# Side chains at the surface of a dehydrogenase

A site that mixes oily and charged residues poses a chemical problem: a binder has to cover nonpolar surface without leaving polar groups stranded away from water. Here the target is a short subunit dehydrogenase from Hyphomicrobiales, possibly just one domain of it, and the binder is a 76-residue miniprotein.

Target sequence: MIKDKVIIITGASSGIGEATAKQLASKGGKVVLGARRIDKLKQISEDIVAAGGQAVYQELDVTNPAHSKAIAALAQESFGRVDAIFLMPASCRHRRFRPLR

Starting binder: EYSPYYFIITDEDNNIVFAAGSDEKEALEKLIYFLENMSMPKSKRKEEAKYKYYYSDEEPEEDFDDPMLKKIIKKL

Computed backbone of the complex, before any changes:
């Protein structure tokens, strides 16, 4: 049930982030694209909309709390919710998530 | 060789859930599967878990570089 889910994608200007955004949008997801390269985000957003999907975009440097706050506000303003954040590897140091025990 | 892709998501009960894949395809499959099959309360799920997901109430000190991102997920 991706339809109508709102997904923020960090690092969305990468080829991998672009593919992720397009696949989620093709399933009816509403994608909010964040990355440092606004020119790439604009192109990706236009591609998604041309394919019948829904996308908005904004500059996002994940180390800047003001950018993180702004992209959350954009998601809320445009689509009314945030359901998930997809984090690309380029956003932080090399780290694996693992359960603690 | 391993390049982790992470996602942070909320279920319908507002639990924060994490998962990772070794590549983009795996991480995206896990995200899609969660949204389709695991986001509802356990009593309403129609499918058994296919992938391992981690709940934040088990370990909240996940060191994603921005506490504001965690607030985004939790609230919105």
């Amino acid at each position: 049930m991706i339809k109508d889910k709102v997904i923020i994608i960090t690092g969305a200007s990468s080829g991998i982030g672009e593919a992720t955004a397009k696949q989620l949008a093709s399933k009816g997801g509403k994608v909010v694209l964040g990355a440092r390269r606004i020119d790439k985000l604009k192109q990706i957003s236009e591609d998604i909309v041309a394919a019948g999907g829904q996308a908005v975009y904004q500059e996002l440097d994940v180390t800047n709390p003001a950018h993180s706050k702004a992209i959350a506000a954009l998601a809320q303003e445009s689509f009314g919710r945030v359901d998930a954040i997809f984090l690309m590897p380029a956003s932080c140091r090399h780290r694996r998530f693992r359960p603690l025990r | 060789e391993y390049s982790p892709y992470y996602f942070i998501i909320t279920d319908e009960d507002n639990n924060i859930v994490f998962a990772a894949g070794s590549d983009e395809k795996e991480a995206l499959e896990k995200l899609i599967y969660f949204l389709e099959n695991m986001s509802m309360p356990k009593s309403k799920r129609k499918e058994e878990a296919k992938y391992k997901y981690y709940y934040s109430d088990e370990e909240p000190e996940e060191d994603f570089d921005d506490p504001m991102l965690k607030k985004i997920i939790k609230k919105l």

All structures and outcomes below are model predictions, untested in the laboratory. Each trial makes changes to the binder and is compared with the running best. At first that is the starting design, which cannot be placed on the target with confidence.

## The binder's helices and strands

Trial 1. What does p.Phe64Trp + p.Ile72Phe do in a loop and the second helix?

Result: The variant scores about level with the starting design, which remains the running best. Both side chains grow, but the binder still has no reliable placement, so neither can be assigned a partner.

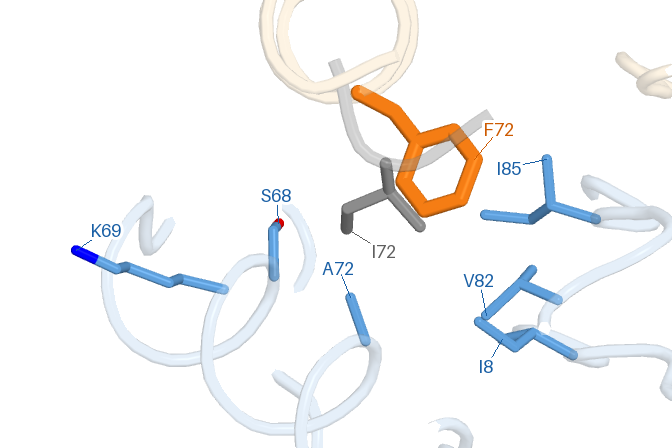
The p.Ile72Phe change near target Ile8, Ser68 and Ile85, with the old side chain gray, the new one orange and target residues blue. These views use one predicted model apiece and draw its polar contacts as dashes; a bond that most other predictions lack is treated as absent in the text.

Trial 2. How does p.Tyr5Phe + p.Tyr6Leu + p.Leu35Ile fare in the first strand and first helix?

Result: The set is computed to be unfavorable and is dropped. It removes both tyrosine hydroxyls and one ring, and moves a branch point in the helix. With the pose still uncertain, contacts offer no explanation.

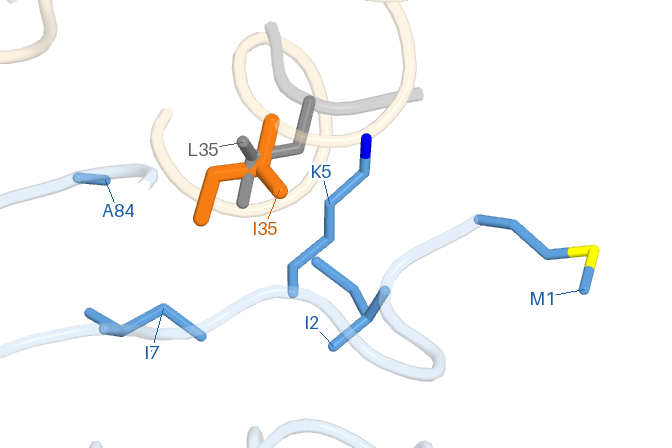
The p.Leu35Ile change with target Met1, Ile2 and Lys5.

Trial 3. What follows from p.Phe18Met + p.Glu24Arg + p.Ile73Met, in the second strand and both helices?

Result: This design scores below the running best. Flexible methionines and a charge reversal leave the binding mode unresolved, and their effects cannot be separated.

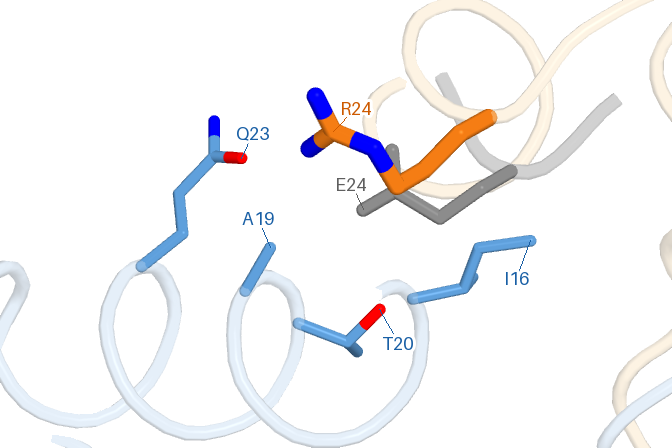
The p.Glu24Arg change with target Ile16, Thr20 and Gln23.

Trial 4. How does the first helix respond to p.Leu28Trp?

Result: The variant is predicted to bind more weakly. Tryptophan needs much more room than leucine, but without a trustworthy pose, crowding is only a guess.

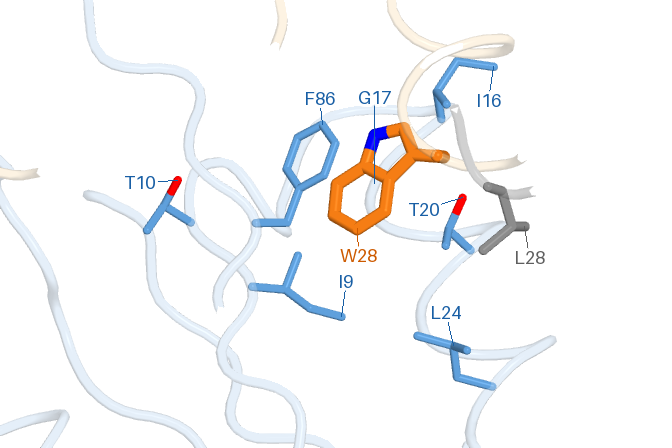
The p.Leu28Trp change with target Thr20, Leu24 and Phe86.

Trial 5. What happens with p.Tyr6Met + p.Glu24Leu, in the first strand and first helix?

Result: The pair is computed to be unfavorable. Both positions become less polar, yet no convincing arrangement on the target emerges.

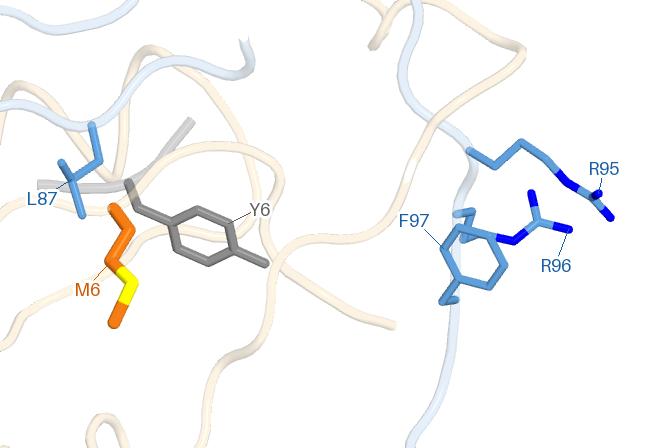
The p.Tyr6Met change with target Leu87, Arg96 and Phe97.

Trial 6. What is the effect of p.Leu76Tyr at the binder's C-terminus?

Result: The prediction is essentially unchanged, and leucine stays. A ring and hydroxyl on this loop residue do nothing to settle the binder's placement.

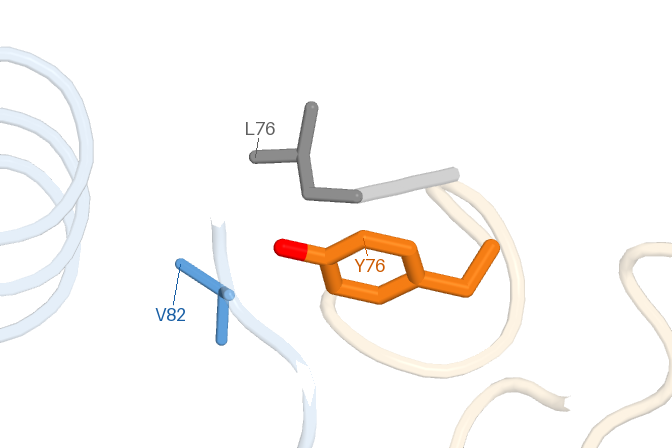
The p.Leu76Tyr change near target Val82, with the old binder laid onto the new pose.

Trial 7. What comes of p.Glu36Leu in the first helix?

Result: It scores below the starting design. An oily side chain replaces an acidic one, and there are no dependable contacts to account for the decline.

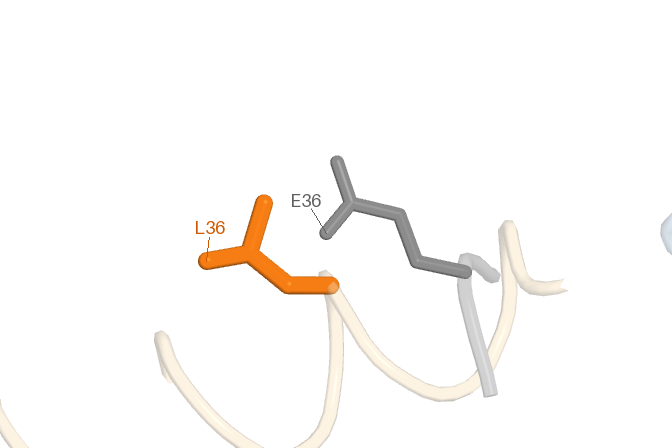
The p.Glu36Leu change, with the old binder laid onto the new pose and no target residue close enough to draw.

Trial 8. How does p.Leu31Phe + p.Leu35Ile + p.Lys71Glu fare across the two helices?

Result: The design is predicted to bind more tightly and becomes the running best. The binder now has a well-defined position. Its Phe31 sits among target Ile7, Leu24, Ala84 and Phe86, and its Ile35 rests against target Met1 and Ile2. In the second helix, binder Glu71 lies beside target Ser68 and Lys69.

A broad ring plausibly suits that nonpolar cluster, and an acid should be more comfortable than a lysine next to the target's lysine, although no salt bridge is modelled. The changes arrive together, so they share the credit. Binder Ile35 also appeared in trial 2, where it did not secure a pose.

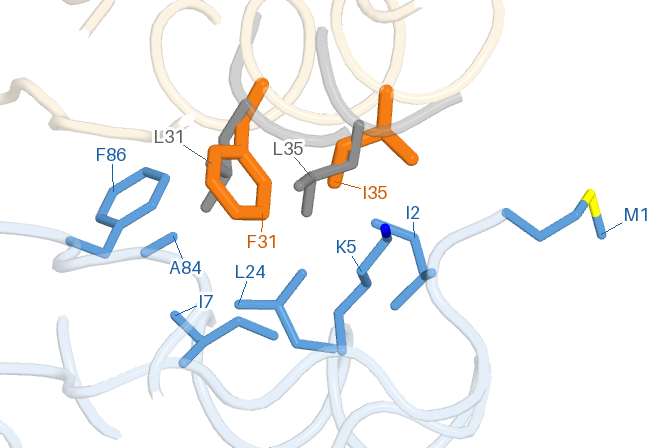
The p.Leu31Phe + p.Leu35Ile changes with target Met1, Ile2, Ile7, Leu24, Ala84 and Phe86.

## The first strand and its leading loop

Trial 9. What does p.Ser3Pro + p.Tyr5Phe + p.Tyr6Ile do where the opening loop enters the first strand?

Result: The modelled interface deteriorates sharply, and the binder's placement becomes uncertain again. In the running best, binder Ser3 makes a backbone hydrogen bond with target Phe97, and binder Tyr5 touches target Met88 and Pro89. Binder Tyr6 pairs its backbone with target Leu87 while lying against that residue and Phe97.

Proline restricts the backbone and lacks an amide hydrogen, while isoleucine cannot reach as far as tyrosine. Either could disturb this pairing, but the trial does not single out a cause.

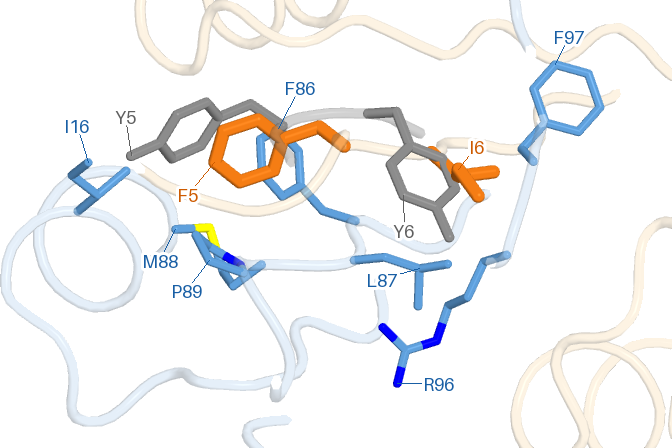
The p.Tyr5Phe + p.Tyr6Ile changes with target Leu87, Met88, Pro89 and Phe97.

Trial 10. What follows from p.Tyr2Asp + p.Pro4Met + p.Glu71Gly, in the opening loop and second helix?

Result: The variant scores far below the running best and has no reliable pose. Previously, binder Tyr2 lay against target Arg96 and Arg98, binder Pro4 against target Pro89, and binder Glu71 against target Ser68 and Lys69.

Aspartate might seem a natural partner for arginines, but it gives up the ring surface they can rest on. Losing proline may also loosen the loop, and glycine tends to destabilize helices.

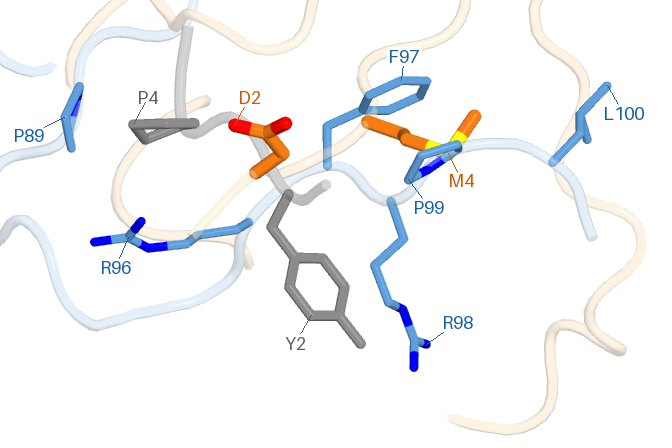
The p.Tyr2Asp + p.Pro4Met changes near target Pro89, Arg96 and Arg98, with the variant laid onto the earlier design's pose.

Trial 11. How does p.Tyr5Asp + p.Phe7Tyr + p.Glu59Ile fare in the first strand and a distant loop?

Result: The combination is computed to be strongly unfavorable, and the defined binding mode disappears. Binder Tyr5 had met target Met88 and Pro89, and binder Phe7 had met target Phe86, while binder Glu59 had no consistent partner. Bringing a charge and a hydroxyl to those nonpolar neighbors is a plausible cost, though the loop change may contribute too.

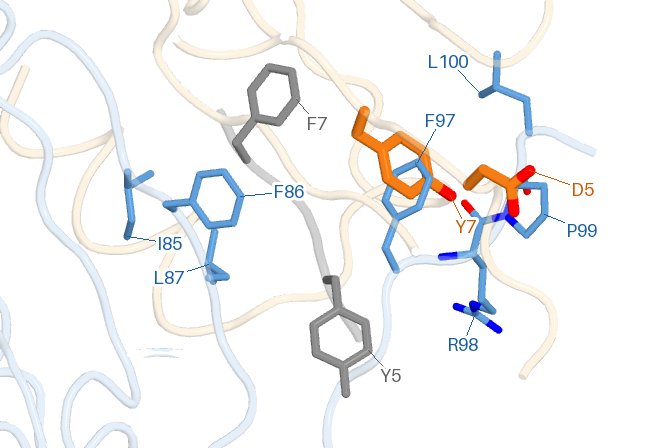
The p.Tyr5Asp + p.Phe7Tyr changes near target Phe86, Leu87 and Phe97, with the variant laid onto the earlier design's pose.

Trial 12. What does p.Tyr5Phe do by itself in the first strand?

Result: The modelled interface improves, and this variant becomes the running best. Where the binder's tyrosine touched target Met88 and Pro89, its phenylalanine touches target Ile16 and Met88.

Only a hydroxyl is removed, which suggests that these surroundings prefer a wholly nonpolar ring. It also suggests that the accompanying changes were responsible in trial 9. A useful substitution can be hidden inside an unfavorable set.

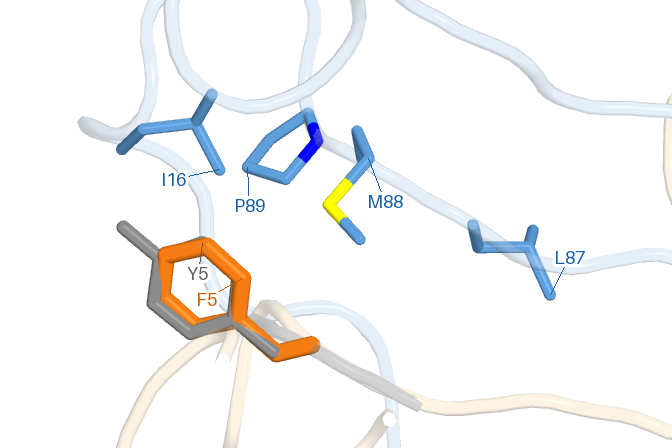
The p.Tyr5Phe change with target Ile16, Met88 and Pro89.

Trial 13. What happens with p.Phe7Tyr + p.Phe18Tyr + p.Asp66Asn, in both strands and a loop?

Result: Predicted binding is much weaker, and the binder can no longer be placed reliably. Its Phe7 had rested on target Phe86 and its Phe18 on target Phe97; its Asp66 had no lasting contact.

Each ring gains a hydroxyl, which is costly to bury without a hydrogen-bond partner. Binder Tyr7 is common to this trial and trial 11, making it a suspect, but it is never tested alone.

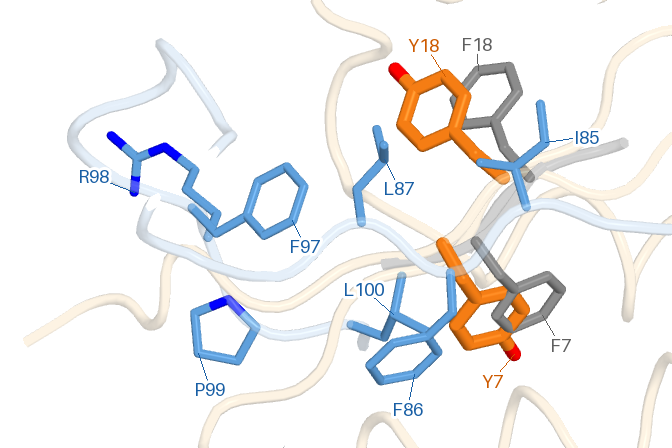
The p.Phe7Tyr + p.Phe18Tyr changes with target Phe86, Leu87 and Phe97.

## The loops and the second helix

Trial 14. What comes of p.Pro4Gly + p.Ile72Val, in the opening loop and second helix?

Result: The pair scores below the running best. Binder Gly4 keeps no regular hold on the target, whereas proline touched target Pro89. Binder Val72 retains target Ile85 but exchanges target Ser68 for Ile8. The binder moves, and its Ser3 loses the backbone hydrogen bond to target Phe97. Added loop flexibility and a shorter helix side chain could both play a part.

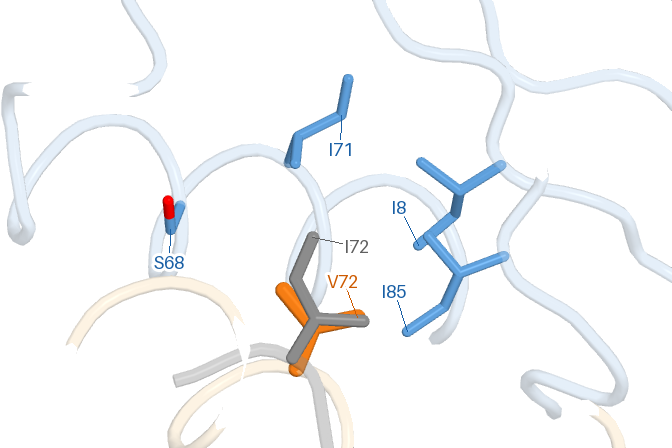
The p.Ile72Val change with target Ile8, Ser68 and Ile85.

Trial 15. How does p.Phe64Leu + p.Met68Leu + p.Lys75Ile fare in the second helix and the loop before it?

Result: The modelled interface deteriorates greatly. Binder position 64 has no regular partner either way. Binder Leu68 keeps target Ser68 and trades Val62 for Ile85 and Leu87, while binder Ile75 adds target Val82 to the existing Ala72 contact. Binder Tyr2 also gains a hydrogen bond to target Arg98.

However, binder Phe18 parts from target Phe97, and binder Ile72 from target Ser68. These losses may matter, but the contacts do not clearly explain so large a decline. New nonpolar contacts need not mean a better overall fit.

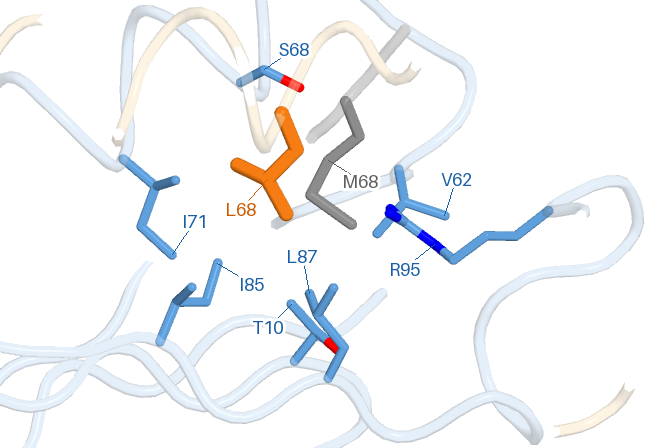
The p.Met68Leu change with target Val62, Ser68, Ile85 and Leu87.

Trial 16. What does p.Pro4Ala do by itself in the opening loop?

Result: The change is computed to be unfavorable. Binder Ala4 only grazes target Pro89, which the proline lay against, and binder Ser3 again loses its backbone bond to target Phe97. Proline probably supplies both contact surface and a constrained loop shape, a reading consistent with the methionine and glycine variants.

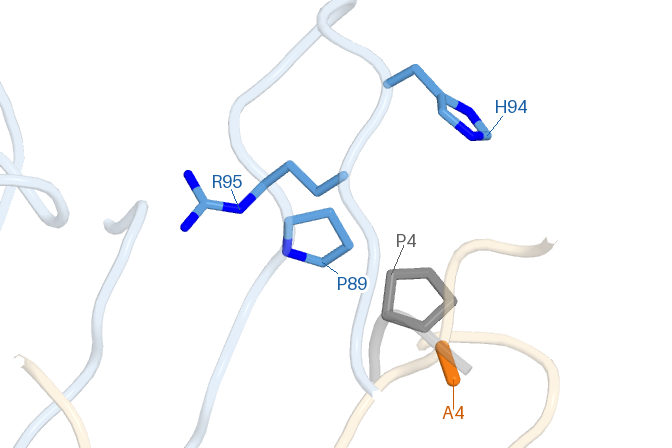
The p.Pro4Ala change with target Pro89, His94 and Arg95.

## The strands and their neighbors

Trial 17. How does the first strand respond to p.Ile9His?

Result: The variant is predicted to bind far more weakly, with no dependable pose. Binder Ile9 had been in contact with target Ala84. Isoleucine is nonpolar and favors strands, so a polar ring may suit neither that neighbor nor the binder's own fold.

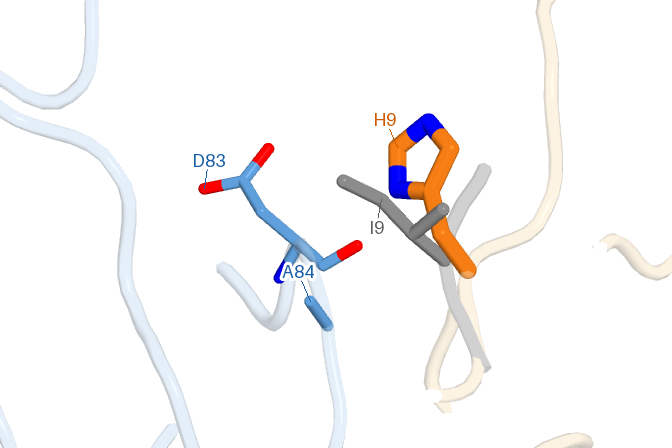
The p.Ile9His change with target Asp83 and Ala84.

Trial 18. What follows from p.Phe18Met + p.Glu24Ala, in the second strand and first helix?

Result: The design scores far above the running best and replaces it. Binder Met18 keeps the contact with target Phe97. Binder Glu24 had pressed against target Ile16, whereas alanine just brushes target Ile16 and Met88. Elsewhere, binder Glu59 and Asp63 form salt bridges with target Arg101, and binder Met68 exchanges its packing against target Ser68 for a backbone hydrogen bond.

Removing a charge from nonpolar surroundings may help, as may methionine's adaptable shape, but neither change is isolated. Binder Met18, Arg24 and Leu24 all appeared in unfavorable sets earlier, though on a binder with no settled pose.

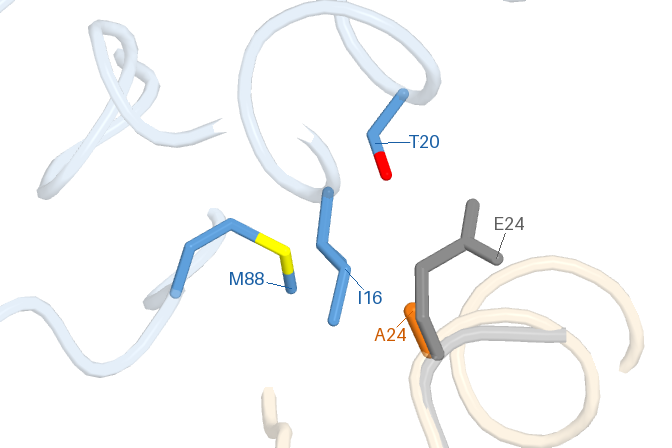
The p.Glu24Ala change with target Ile16, Thr20 and Met88.

Trial 19. What does p.Pro4Ala + p.Ile8Leu + p.Lys75Leu do across the opening loop, first strand and second helix?

Result: The set is computed to be highly unfavorable and is dropped. Binder Pro4 had rested on target Phe97, while alanine only skims target Leu87 and Pro89. Binder Leu8 preserves both packing and backbone pairing with target Ile85. Binder Leu75 keeps target Ala72 but loses Val82.

The binder repositions, and its Met68 again leans on target Ser68. Target Arg101 loses its contact with binder Tyr54 and its salt bridges with binder Glu59 and Asp63. These distant losses may explain much of the decline, which cannot be pinned on any one change.

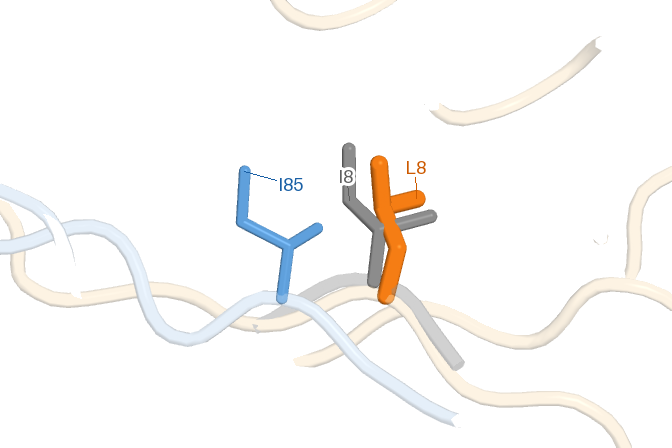
The p.Ile8Leu change with target Ile85.

## What this target wants from a binder

The best design overall comes from trial 18 and carries p.Tyr5Phe + p.Phe18Met + p.Glu24Ala + p.Leu31Phe + p.Leu35Ile + p.Lys71Glu. It scores far above the start, and its interface is predicted with confidence.

Final binder: EYSPFYFIITDEDNNIVMAAGSDAKEALEKFIYFIENMSMPKSKRKEEAKYKYYYSDEEPEEDFDDPMLKEIIKKL

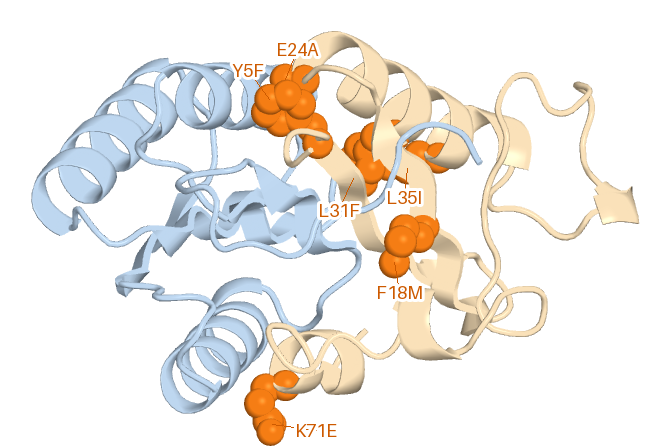
The final complex, with the target pale blue, the binder pale orange and side chains that differ from the start as orange spheres.

The predictions favor a binder strand that pairs with the target's backbone: binder Tyr6 with target Leu87, Ile8 with Ile85, and Thr10 with Asp83. Along this strand they favor nonpolar side chains, with binder Phe5 against target Met88 and Pro89, Phe7 against Phe86, and Ile9 against Ala84. Just before it, they favor a rigid proline at binder position 4, which joins binder Tyr6 and Met18 around target Phe97.

In the first helix, the favored design has a small, uncharged residue at 24, an aromatic ring at 31 among target Ile2, Ile7, Leu24, Ala84 and Phe86, and a branched nonpolar residue at 35 by the target's N-terminus. In the second, binder Ile72 covers target Ile71 and Ile85. Acids sit by the target's basic residues, with binder Glu71 beside Lys69 and binder Glu59 and Asp63 bridging to Arg101. Support for these helix and loop choices comes from combined changes and modelled contacts.

The predictions argue against replacing binder Pro4 or putting histidine at position 9. More tentatively, they disfavor added charges or hydroxyls at the strands' nonpolar contacts, and nonpolar substitutions that gain local contacts while disturbing the fit elsewhere.